The target is a bacterial protein with a NifU N-terminal domain, from the NIF system of iron-sulfur cluster assembly. Its binding site is a mostly helical surface with adjoining loops, mixing hydrophobic, polar and charged side chains.

The target sequence: MHDETSARTFAEHSQNFQEMVSRVERYGVLEKPDGYGKRVGDCGDTVELFLSVRGGQLQLVTFKVEGCTNTVACANTVSYLMEGRILSDAWQLTPENVIDFLETLGTDHHHCAELAVGAFYNALADYNRRQLEPWKKPYPQR

The starting binder, a 114-residue nanobody: QVQLVESGGGLVQAEGSLRLSCLVSGDIGLFLLMGWYRQAPGKQREFVARILDVGNTNYADSVRGRFTISKDNSKKTLYLQMGSLQPEDTAVYYCRLLSGRSYWGQGTQVTVSS

Predicted structure:
């Protein structure tokens, strides 16, 4: 048995992984998000997720990453899988779903999926809090 | 218990067409996507196409423009319309469901003769 995941080149990764590394159209800040979430990992990697919600559905999910390519792939995967979904579905997303989608995410990087999904849960929780207290001005959690 | 059953494979001449189907049964949790993969003899299983629950699709470069993935949610069925088939498309084709976990069908053989 061997662990080849940490040694993979870009070309050796699955097509899904390559797409999520290369996808750029959801990288960035939403200035007036309906929900915001941030998570900092033990390694110092940071994921921020920004939600736009319309009609009970995730209209847009954008993100910023300070970290490795694997963390970018995981955050992109959250955005890719969750846009257009109703919020009750969104809470059911797991890090295992992200790992399975990417196929070739190395086991030494599974924490990147946990980080991205954790930031997403924080964004969903922030959205819920804003709905319960609509009189408060929204502000990103840092 | 979730089951995926492929059908529609067979032998076809080059430039021909086939339509694969995948029937999903059982109690599915969160439905994220379905897809098709294929494995030729002596090769690793490779991605062919996927379709998200919300309808977005993507394809491997080798099949883009020739294959079309679609689904019918009411029938719990995934389709792969394969056109302009070439001998290089010969493989066992597998249906995949990503939900609470990943599920795979048993595969259906597609053989393209020259």
């Amino acid at each position: 048995m061997h662990d080849e995941t940490s040694a993979r080149t870009f070309a050796e990764h699955s097509q899904n992984f390559q797409e999520m590394v290369s996808r750029v159209e959801r990288y960035g800040v939403l200035e007036k998000p309906d929900g915001y979430g941030k998570r900092v990992g033990d390694c110092g990697d940071t994921v921020e997720l920004f939600l736009s919600v319309r009609g009970g559905q995730l209209q847009l999910v954008t993100f910023k990453v300070e970290g490795c390519t694997n963390t970018v792939a995981c955050a992109n995967t959250v955005s890719y899988l969750m846009e257009g979904r109703i919020l009750s579905d969104a809470w059911q997303l797991t890090p295992e779903n992200v790992i399975d989608f990417l196929e070739t995410l190395g086991t030494d990087h599974h924490h990147c999926a946990e980080l991205a999904v954790g930031a997403f849960y924080n964004a969903l929780a922030d959205y819920n809090r804003r709905q319960l207290e609509p009189w408060k001005k929204p502000y990103p959690q840092r | 218990q979730v089951q995926l059953v492929e059908s529609g494979g067979g032998l076809v001449q080059a430039e021909g067409s086939l339509r694969l189907s995948c029937l999903v049964s059982g109690d599915i949790g969160l439905f994220l996507l379905m897809g098709w993969y294929r494995q030729a003899p002596g090769k690793q299983r490779e991605f062919v196409a996927r379709i998200l629950d919300v309808g977005n699709t993507n394809y491997a470069d080798s099949v883009r423009g020739r294959f079309t993935i679609s689904k019918d949610n009411s029938k719990k069925t995934l389709y792969l319309q394969m056109g302009s088939l070439q001998p290089e498309d010969t493989a066992v084709y597998y249906c995949r469901l990503l939900s609470g976990r990943s599920y795979w069908g048993q595969g259906t053989q597609v053989t393209v003769s020259s």

All structures here, and all verdicts on whether binding grows, fades or holds, are computed rather than measured. Numbering is sequential along each chain, not by an antibody scheme. Each step mutates the parent sequence, meaning the best design so far.

The binder's Phe31, in CDR1, makes a backbone hydrogen bond to target Arg85, while Leu52, in CDR2, rests against target Tyr80. Could you say whether the binder attaches better after F31K/L52I?

No, it is predicted to attach less well, and the parent sequence stays. Lys31 and Ile52 keep the same partners, so the contacts do not explain the decline.

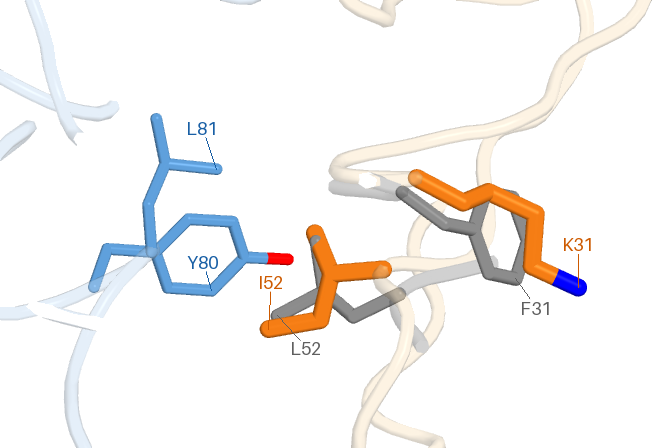
F31K/L52I near target Tyr80 and Leu81, with old side chains in gray, new ones in orange and target residues in blue. These views use one predicted model apiece and draw its polar contacts as dashes; the discussion ignores those that don't recur across predictions.

Binder Leu33 lies against target Phe101, and Gly100, in CDR3, grazes target Asn97. True or false: L33P/G100K would boost affinity.

False; predicted affinity goes down, and the pair is dropped. Pro33 touches target Leu81 as well as Phe101, and Lys100 remains marginal. Adding proline or removing glycine may strain a loop, but the effects cannot be separated.

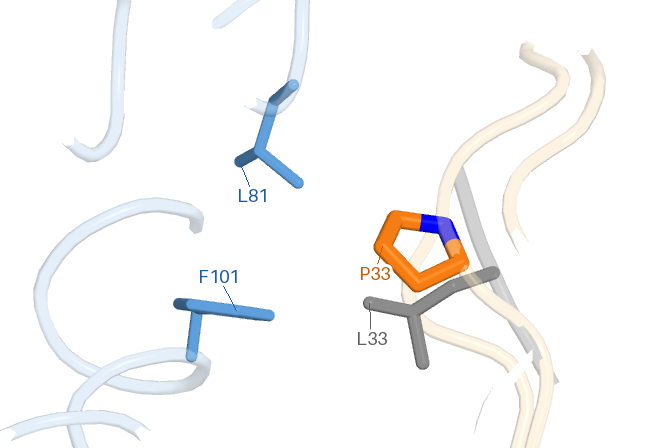
L33P beside target Leu81 and Phe101.

Leu30, in the binder's CDR1, sits against target Asp89 and Gln92. What does L30F do to binding?

It strengthens predicted binding, and Phe30 joins the parent sequence. The ring keeps both partners. Binder Leu32 now reaches target Leu81, and binder Val54 takes over from Asp53 in packing against target Arg85. In this sequence, the larger side chain may subtly reseat the loops.

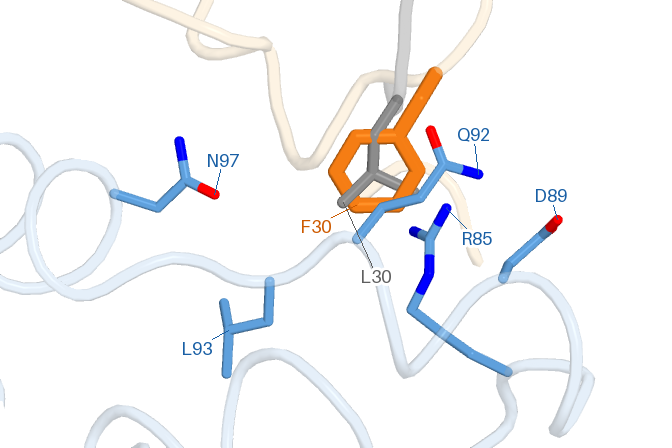
L30F among target Arg85, Asp89, Gln92, Leu93 and Asn97.

Arg50, in the binder's CDR2, hydrogen-bonds to target Asn16 and Tyr80, forms a salt bridge with Glu19, and lies against Tyr80 and Phe101. Binder Gly100 skims target Asn97. What happens if we go with R50E/G100L?

Modelled binding gets much weaker, so neither mutation is kept. Glu50 retains only the hydrogen bond to Tyr80, and Leu100 hardly engages. The likely cause is the charge reversal, which strips away contacts and puts an acid near target Glu19.

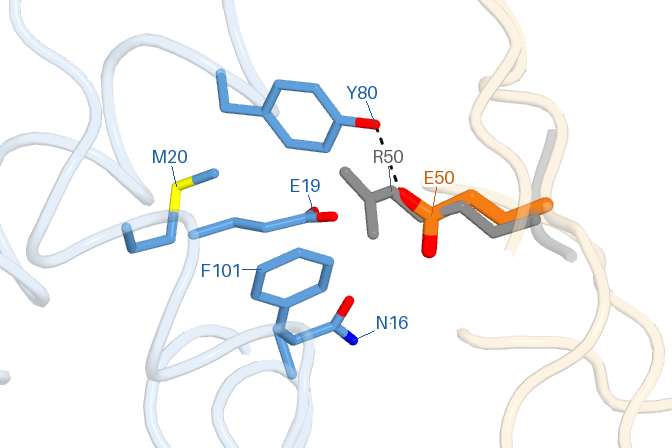
R50E with target Asn16, Glu19, Tyr80 and Phe101.

In the binder's CDR2, Val54 meets target Gly84 and Arg85, and Asn58 hydrogen-bonds to target Glu19. Determine whether binding rises after V54T/N58T.

No, computed binding stays about flat, and the parent sequence stands. Thr54 touches only Gly84, while Thr58 bonds to target Tyr80 instead. One hydrogen bond may roughly compensate for the other.

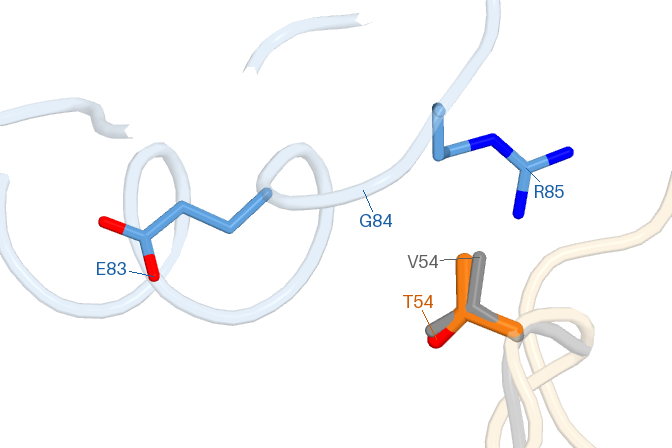
V54T beside target Glu83, Gly84 and Arg85.

Binder Leu52 leans on the ring of target Tyr80. Could you say whether the binder attaches better after L52D?

No, it is predicted to attach far less well, and leucine stays. Asp52 finds no lasting partner, binder Leu32 loses target Leu81, and binder Val54 loses target Gly84 and Arg85. A short, charged side chain probably suits this hydrophobic spot so poorly that neighbouring contacts loosen too.

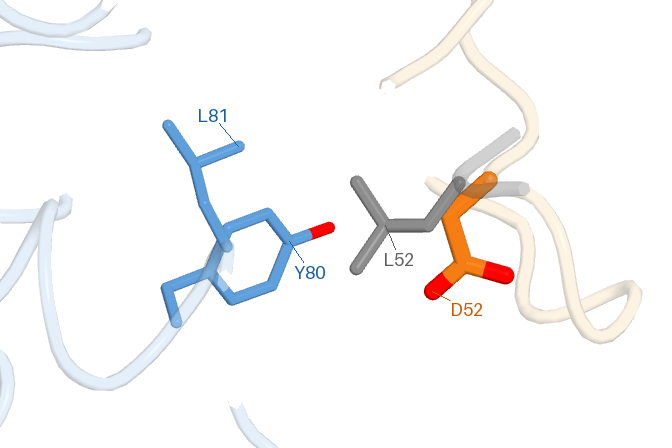
L52D near target Tyr80 and Leu81.

With Leu52 still against target Tyr80, binder Tyr59 makes a backbone hydrogen bond to target Gln15. True or false: L52D/Y59I would boost affinity.

False; predicted affinity goes down sharply, and both are discarded. The losses seen with L52D alone recur, and Ile59 only brushes Gln15. Asp52 could account for the result, leaving the cost of Ile59 unknown.

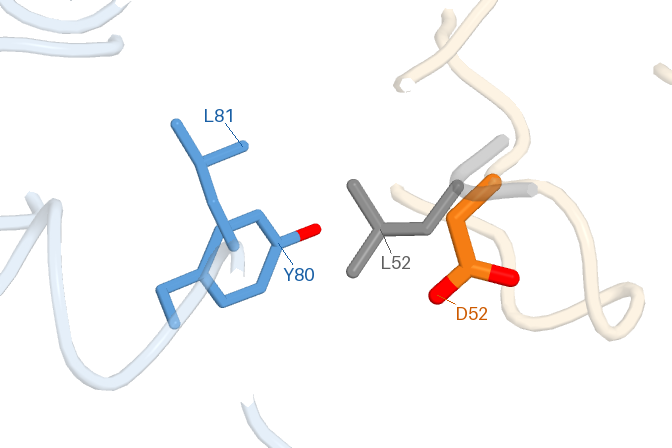
L52D, from the L52D/Y59I pair, with target Tyr80 and Leu81.

Binder Phe30 contacts target Asp89 and Gln92, and binder Leu52 contacts target Tyr80. What does F30L/L52Y do to binding?

It greatly weakens predicted binding, and the parent sequence is retained. The variant cannot be placed reliably on the target, so its contacts are unknown. Since the starting design accommodates Leu30, suspicion falls on Tyr52, whose ring may be too bulky.

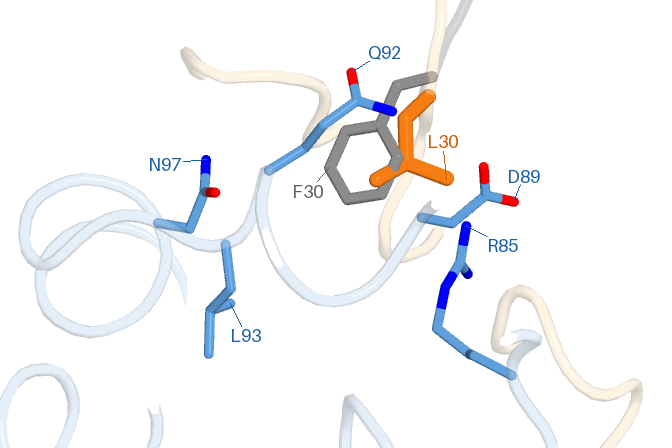
F30L, with the variant laid onto the earlier pose, near target Asp89 and Gln92.

Binder Tyr59 and Ser99 make backbone hydrogen bonds to target Gln15 and Asn97, respectively. What happens if we go with Y59K/S99N?

Computed binding gets much weaker, and the pair is set aside. Both bonds dwindle to glancing contacts, and binder Leu32 and Leu98 lose target Leu81 and Phe101, respectively. The new side chains may shift the backbone, though neither can be singled out.

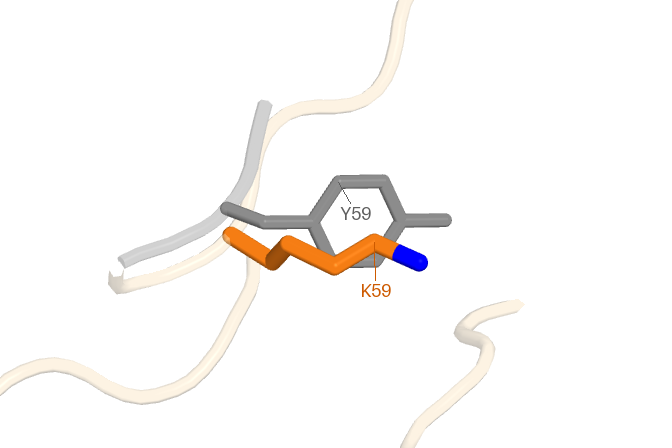
Y59K, with no target residue close enough to be drawn.

Binder Val54 rests on target Gly84 and Arg85, while its CDR2 neighbour Asn56 has no stable contact. Determine whether binding rises after V54T/N56P.

Yes, it is predicted to rise, and both mutations enter the parent sequence. Thr54 keeps both partners, and Pro56 lightly brushes target Tyr80. With so little new contact, proline may help by stiffening the loop, but neither mutation is tested alone.

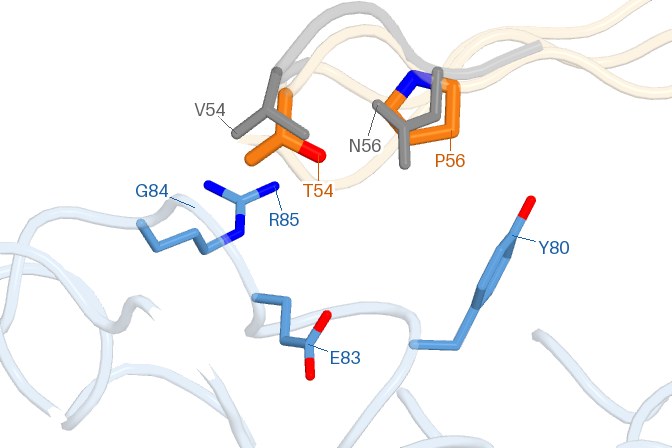
V54T/N56P with target Tyr80, Glu83, Gly84 and Arg85.

Binder Arg50 engages target Asn16, Glu19, Tyr80 and Phe101, whereas binder Arg101, in CDR3, just reaches target Asp100. Could you say whether the binder attaches better after R50A/R101D?

No, its modelled attachment is far poorer, and both arginines stay. The binder adopts a different pose, with Ala50 on target Trp91 and Asp101 on target Glu96. Losing the Arg50 network plausibly frees it from the original position.

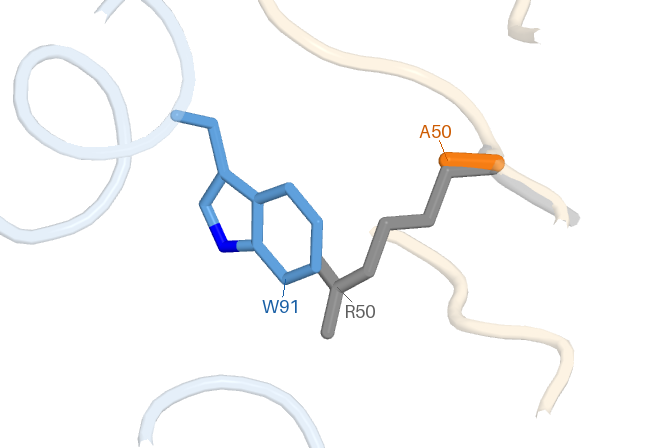
R50A near target Trp91, with the old binder laid onto the new pose.

Binder Leu32 nestles against target Leu81, Leu93 and Asn97 and makes a backbone hydrogen bond to Arg85, while binder Leu33 meets target Phe101. True or false: L32G/L33H would boost affinity.

False; expected affinity drops steeply, and neither is carried forward. Gly32 has no steady partner, and His33 touches target Leu81 instead. Binder Phe31 and Arg96 lose their hydrogen bonds to target Arg85 and Asp100, and binder Leu98 leaves Phe101. Removing both leucines probably unseats CDR1 and disturbs CDR3.

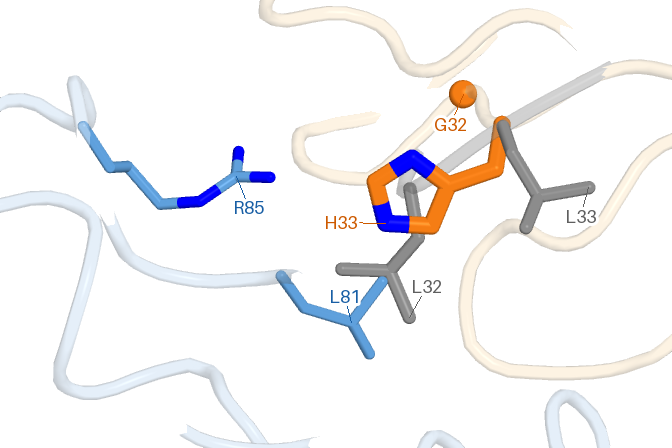
L32G/L33H near target Leu81 and Arg85, with the old binder laid onto the new pose.

Binder Phe31 has its backbone bond to target Arg85, and binder Leu33 its contact with target Phe101. What does F31L/L33V do to binding?

It strengthens predicted binding, and this variant becomes the parent sequence. Leu31 and Val33 preserve those interactions, and binder Phe30 gains target Met82. Smaller side chains that remain hydrophobic may let CDR1 settle more snugly, with the credit belonging to the pair.

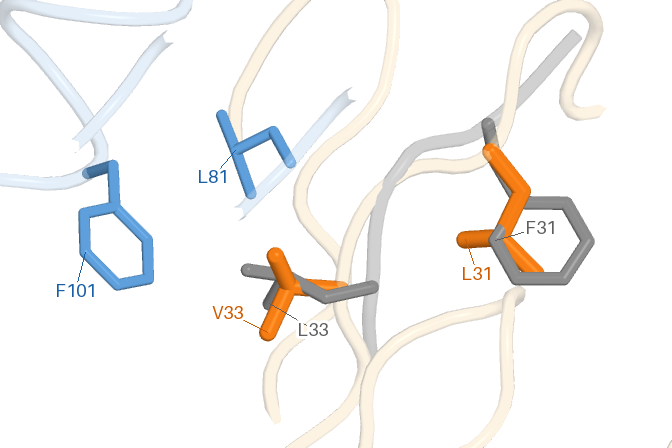
F31L/L33V beside target Leu81 and Phe101.

Binder Leu32 now lies against target Asn97, and binder Tyr59 keeps its backbone bond to target Gln15. What happens if we go with L32A/Y59G?

Predicted binding gets much weaker, and the mutations are dropped. Neither new residue holds a contact. Binder Leu31 and Pro56 settle against target Asn97 and Tyr80, but the backbone bonds from binder Leu31 and Ser99 disappear. The larger side chains may be needed to support the loops.

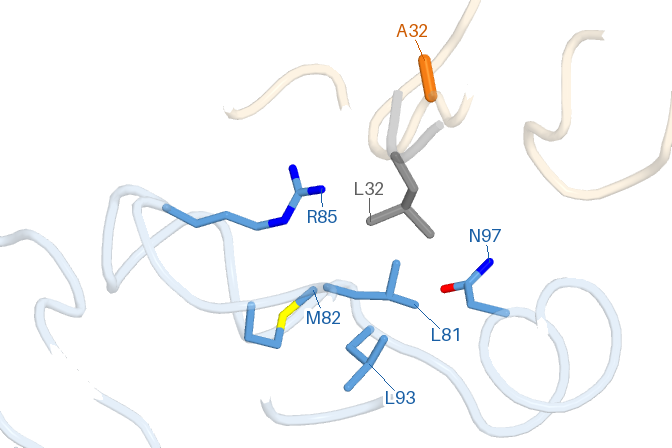
L32A among target Leu81, Met82, Arg85, Leu93 and Asn97.

Binder Phe30 now touches target Met82, Arg85, Asp89 and Gln92. Determine whether binding rises after F30L.

No, computed binding stays roughly flat, and Phe30 is kept. Leu30 touches only Asp89 and Gln92, at no clear cost. The ring's earlier advantage therefore seems to depend on the surrounding sequence.

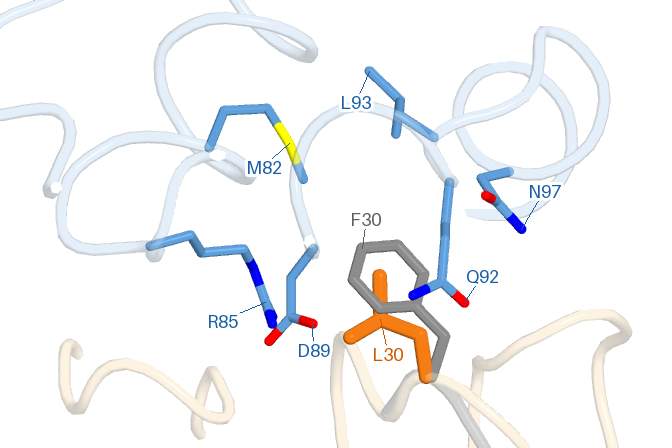
F30L with target Met82, Arg85, Asp89 and Gln92.

Binder Arg50 ties together target Asn16, Glu19, Tyr80 and Phe101, and binder Asp53 forms a salt bridge with target Arg85. Could you say whether the binder attaches better after R50G/D53N?

No, it is predicted to attach far less well, and the parent sequence holds. Gly50 makes no lasting contact, and Asn53 merely grazes Arg85. Losing both salt bridges and the rest of the arginine's network is the likely reason.

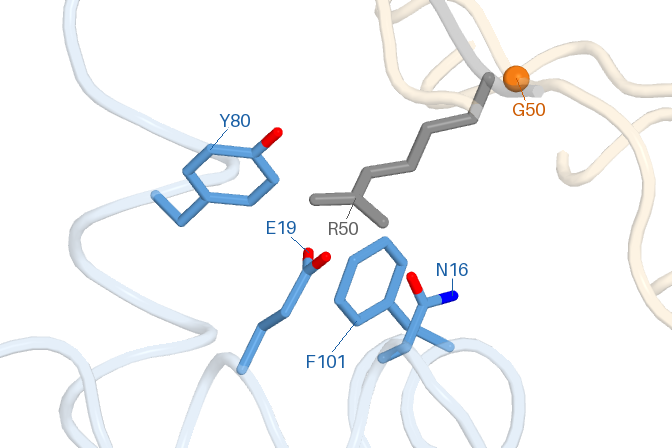
R50G with target Asn16, Glu19, Tyr80 and Phe101.

Binder Leu52 sits on target Tyr80, while Arg96, in CDR3, bonds to the backbone of target Asp100 and forms a salt bridge with Glu103. True or false: L52Y/R96L would boost affinity.

False; predicted affinity falls a long way, and the pair is rejected. No dependable pose emerges. Both variants with Tyr52 share this problem, which suggests crowding, although losing Arg96 may contribute.

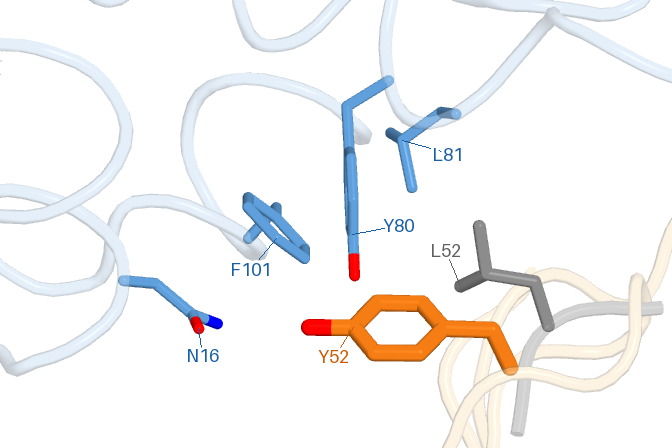
L52Y with target Asn16, Tyr80, Leu81 and Phe101.

The best design overall carries L30F/F31L/L33V/V54T/N56P. It is predicted to bind far better than the start, through a confidently modelled interface.

Its sequence: QVQLVESGGGLVQAEGSLRLSCLVSGDIGFLLVMGWYRQAPGKQREFVARILDTGPTNYADSVRGRFTISKDNSKKTLYLQMGSLQPEDTAVYYCRLLSGRSYWGQGTQVTVSS

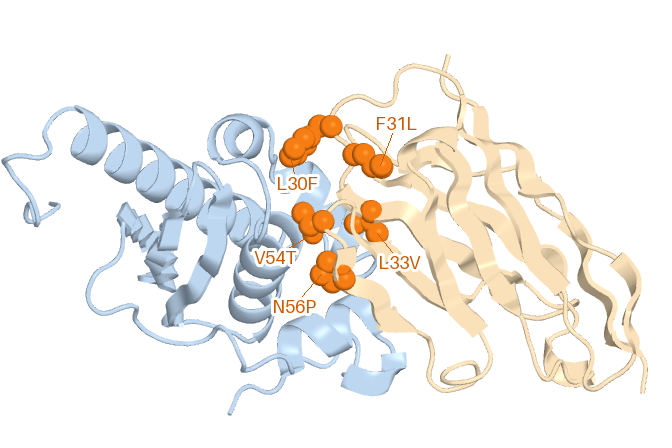
The final complex, with the target in pale blue, the binder in pale orange and side chains that differ from the start as orange spheres.

For this target, the predictions favor a binder with arginine at 50, reaching target Asn16, Glu19, Tyr80 and Phe101, and leucine at 52 against target Tyr80. They favor a hydrophobic CDR1: phenylalanine or, in the final setting, leucine at 30, leucines at 31 and 32, and valine at 33 against target Phe101. In CDR2, Thr54 and Pro56 are favored as a pair.

Around this core, the best design keeps binder Asp53 paired with target Arg85, binder Tyr37 and Arg96 with target Glu103, and binder Leu98 against target Asp100 and Phe101. Backbone hydrogen bonds link binder positions 31, 59 and 99 to target Arg85, Gln15 and Asn97.

The predictions argue most directly against aspartate at binder position 52. On the evidence of paired mutations, they also discourage tyrosine there, replacing Arg50, shrinking Leu32, putting proline or histidine at 33, and disturbing Tyr59 or Ser99.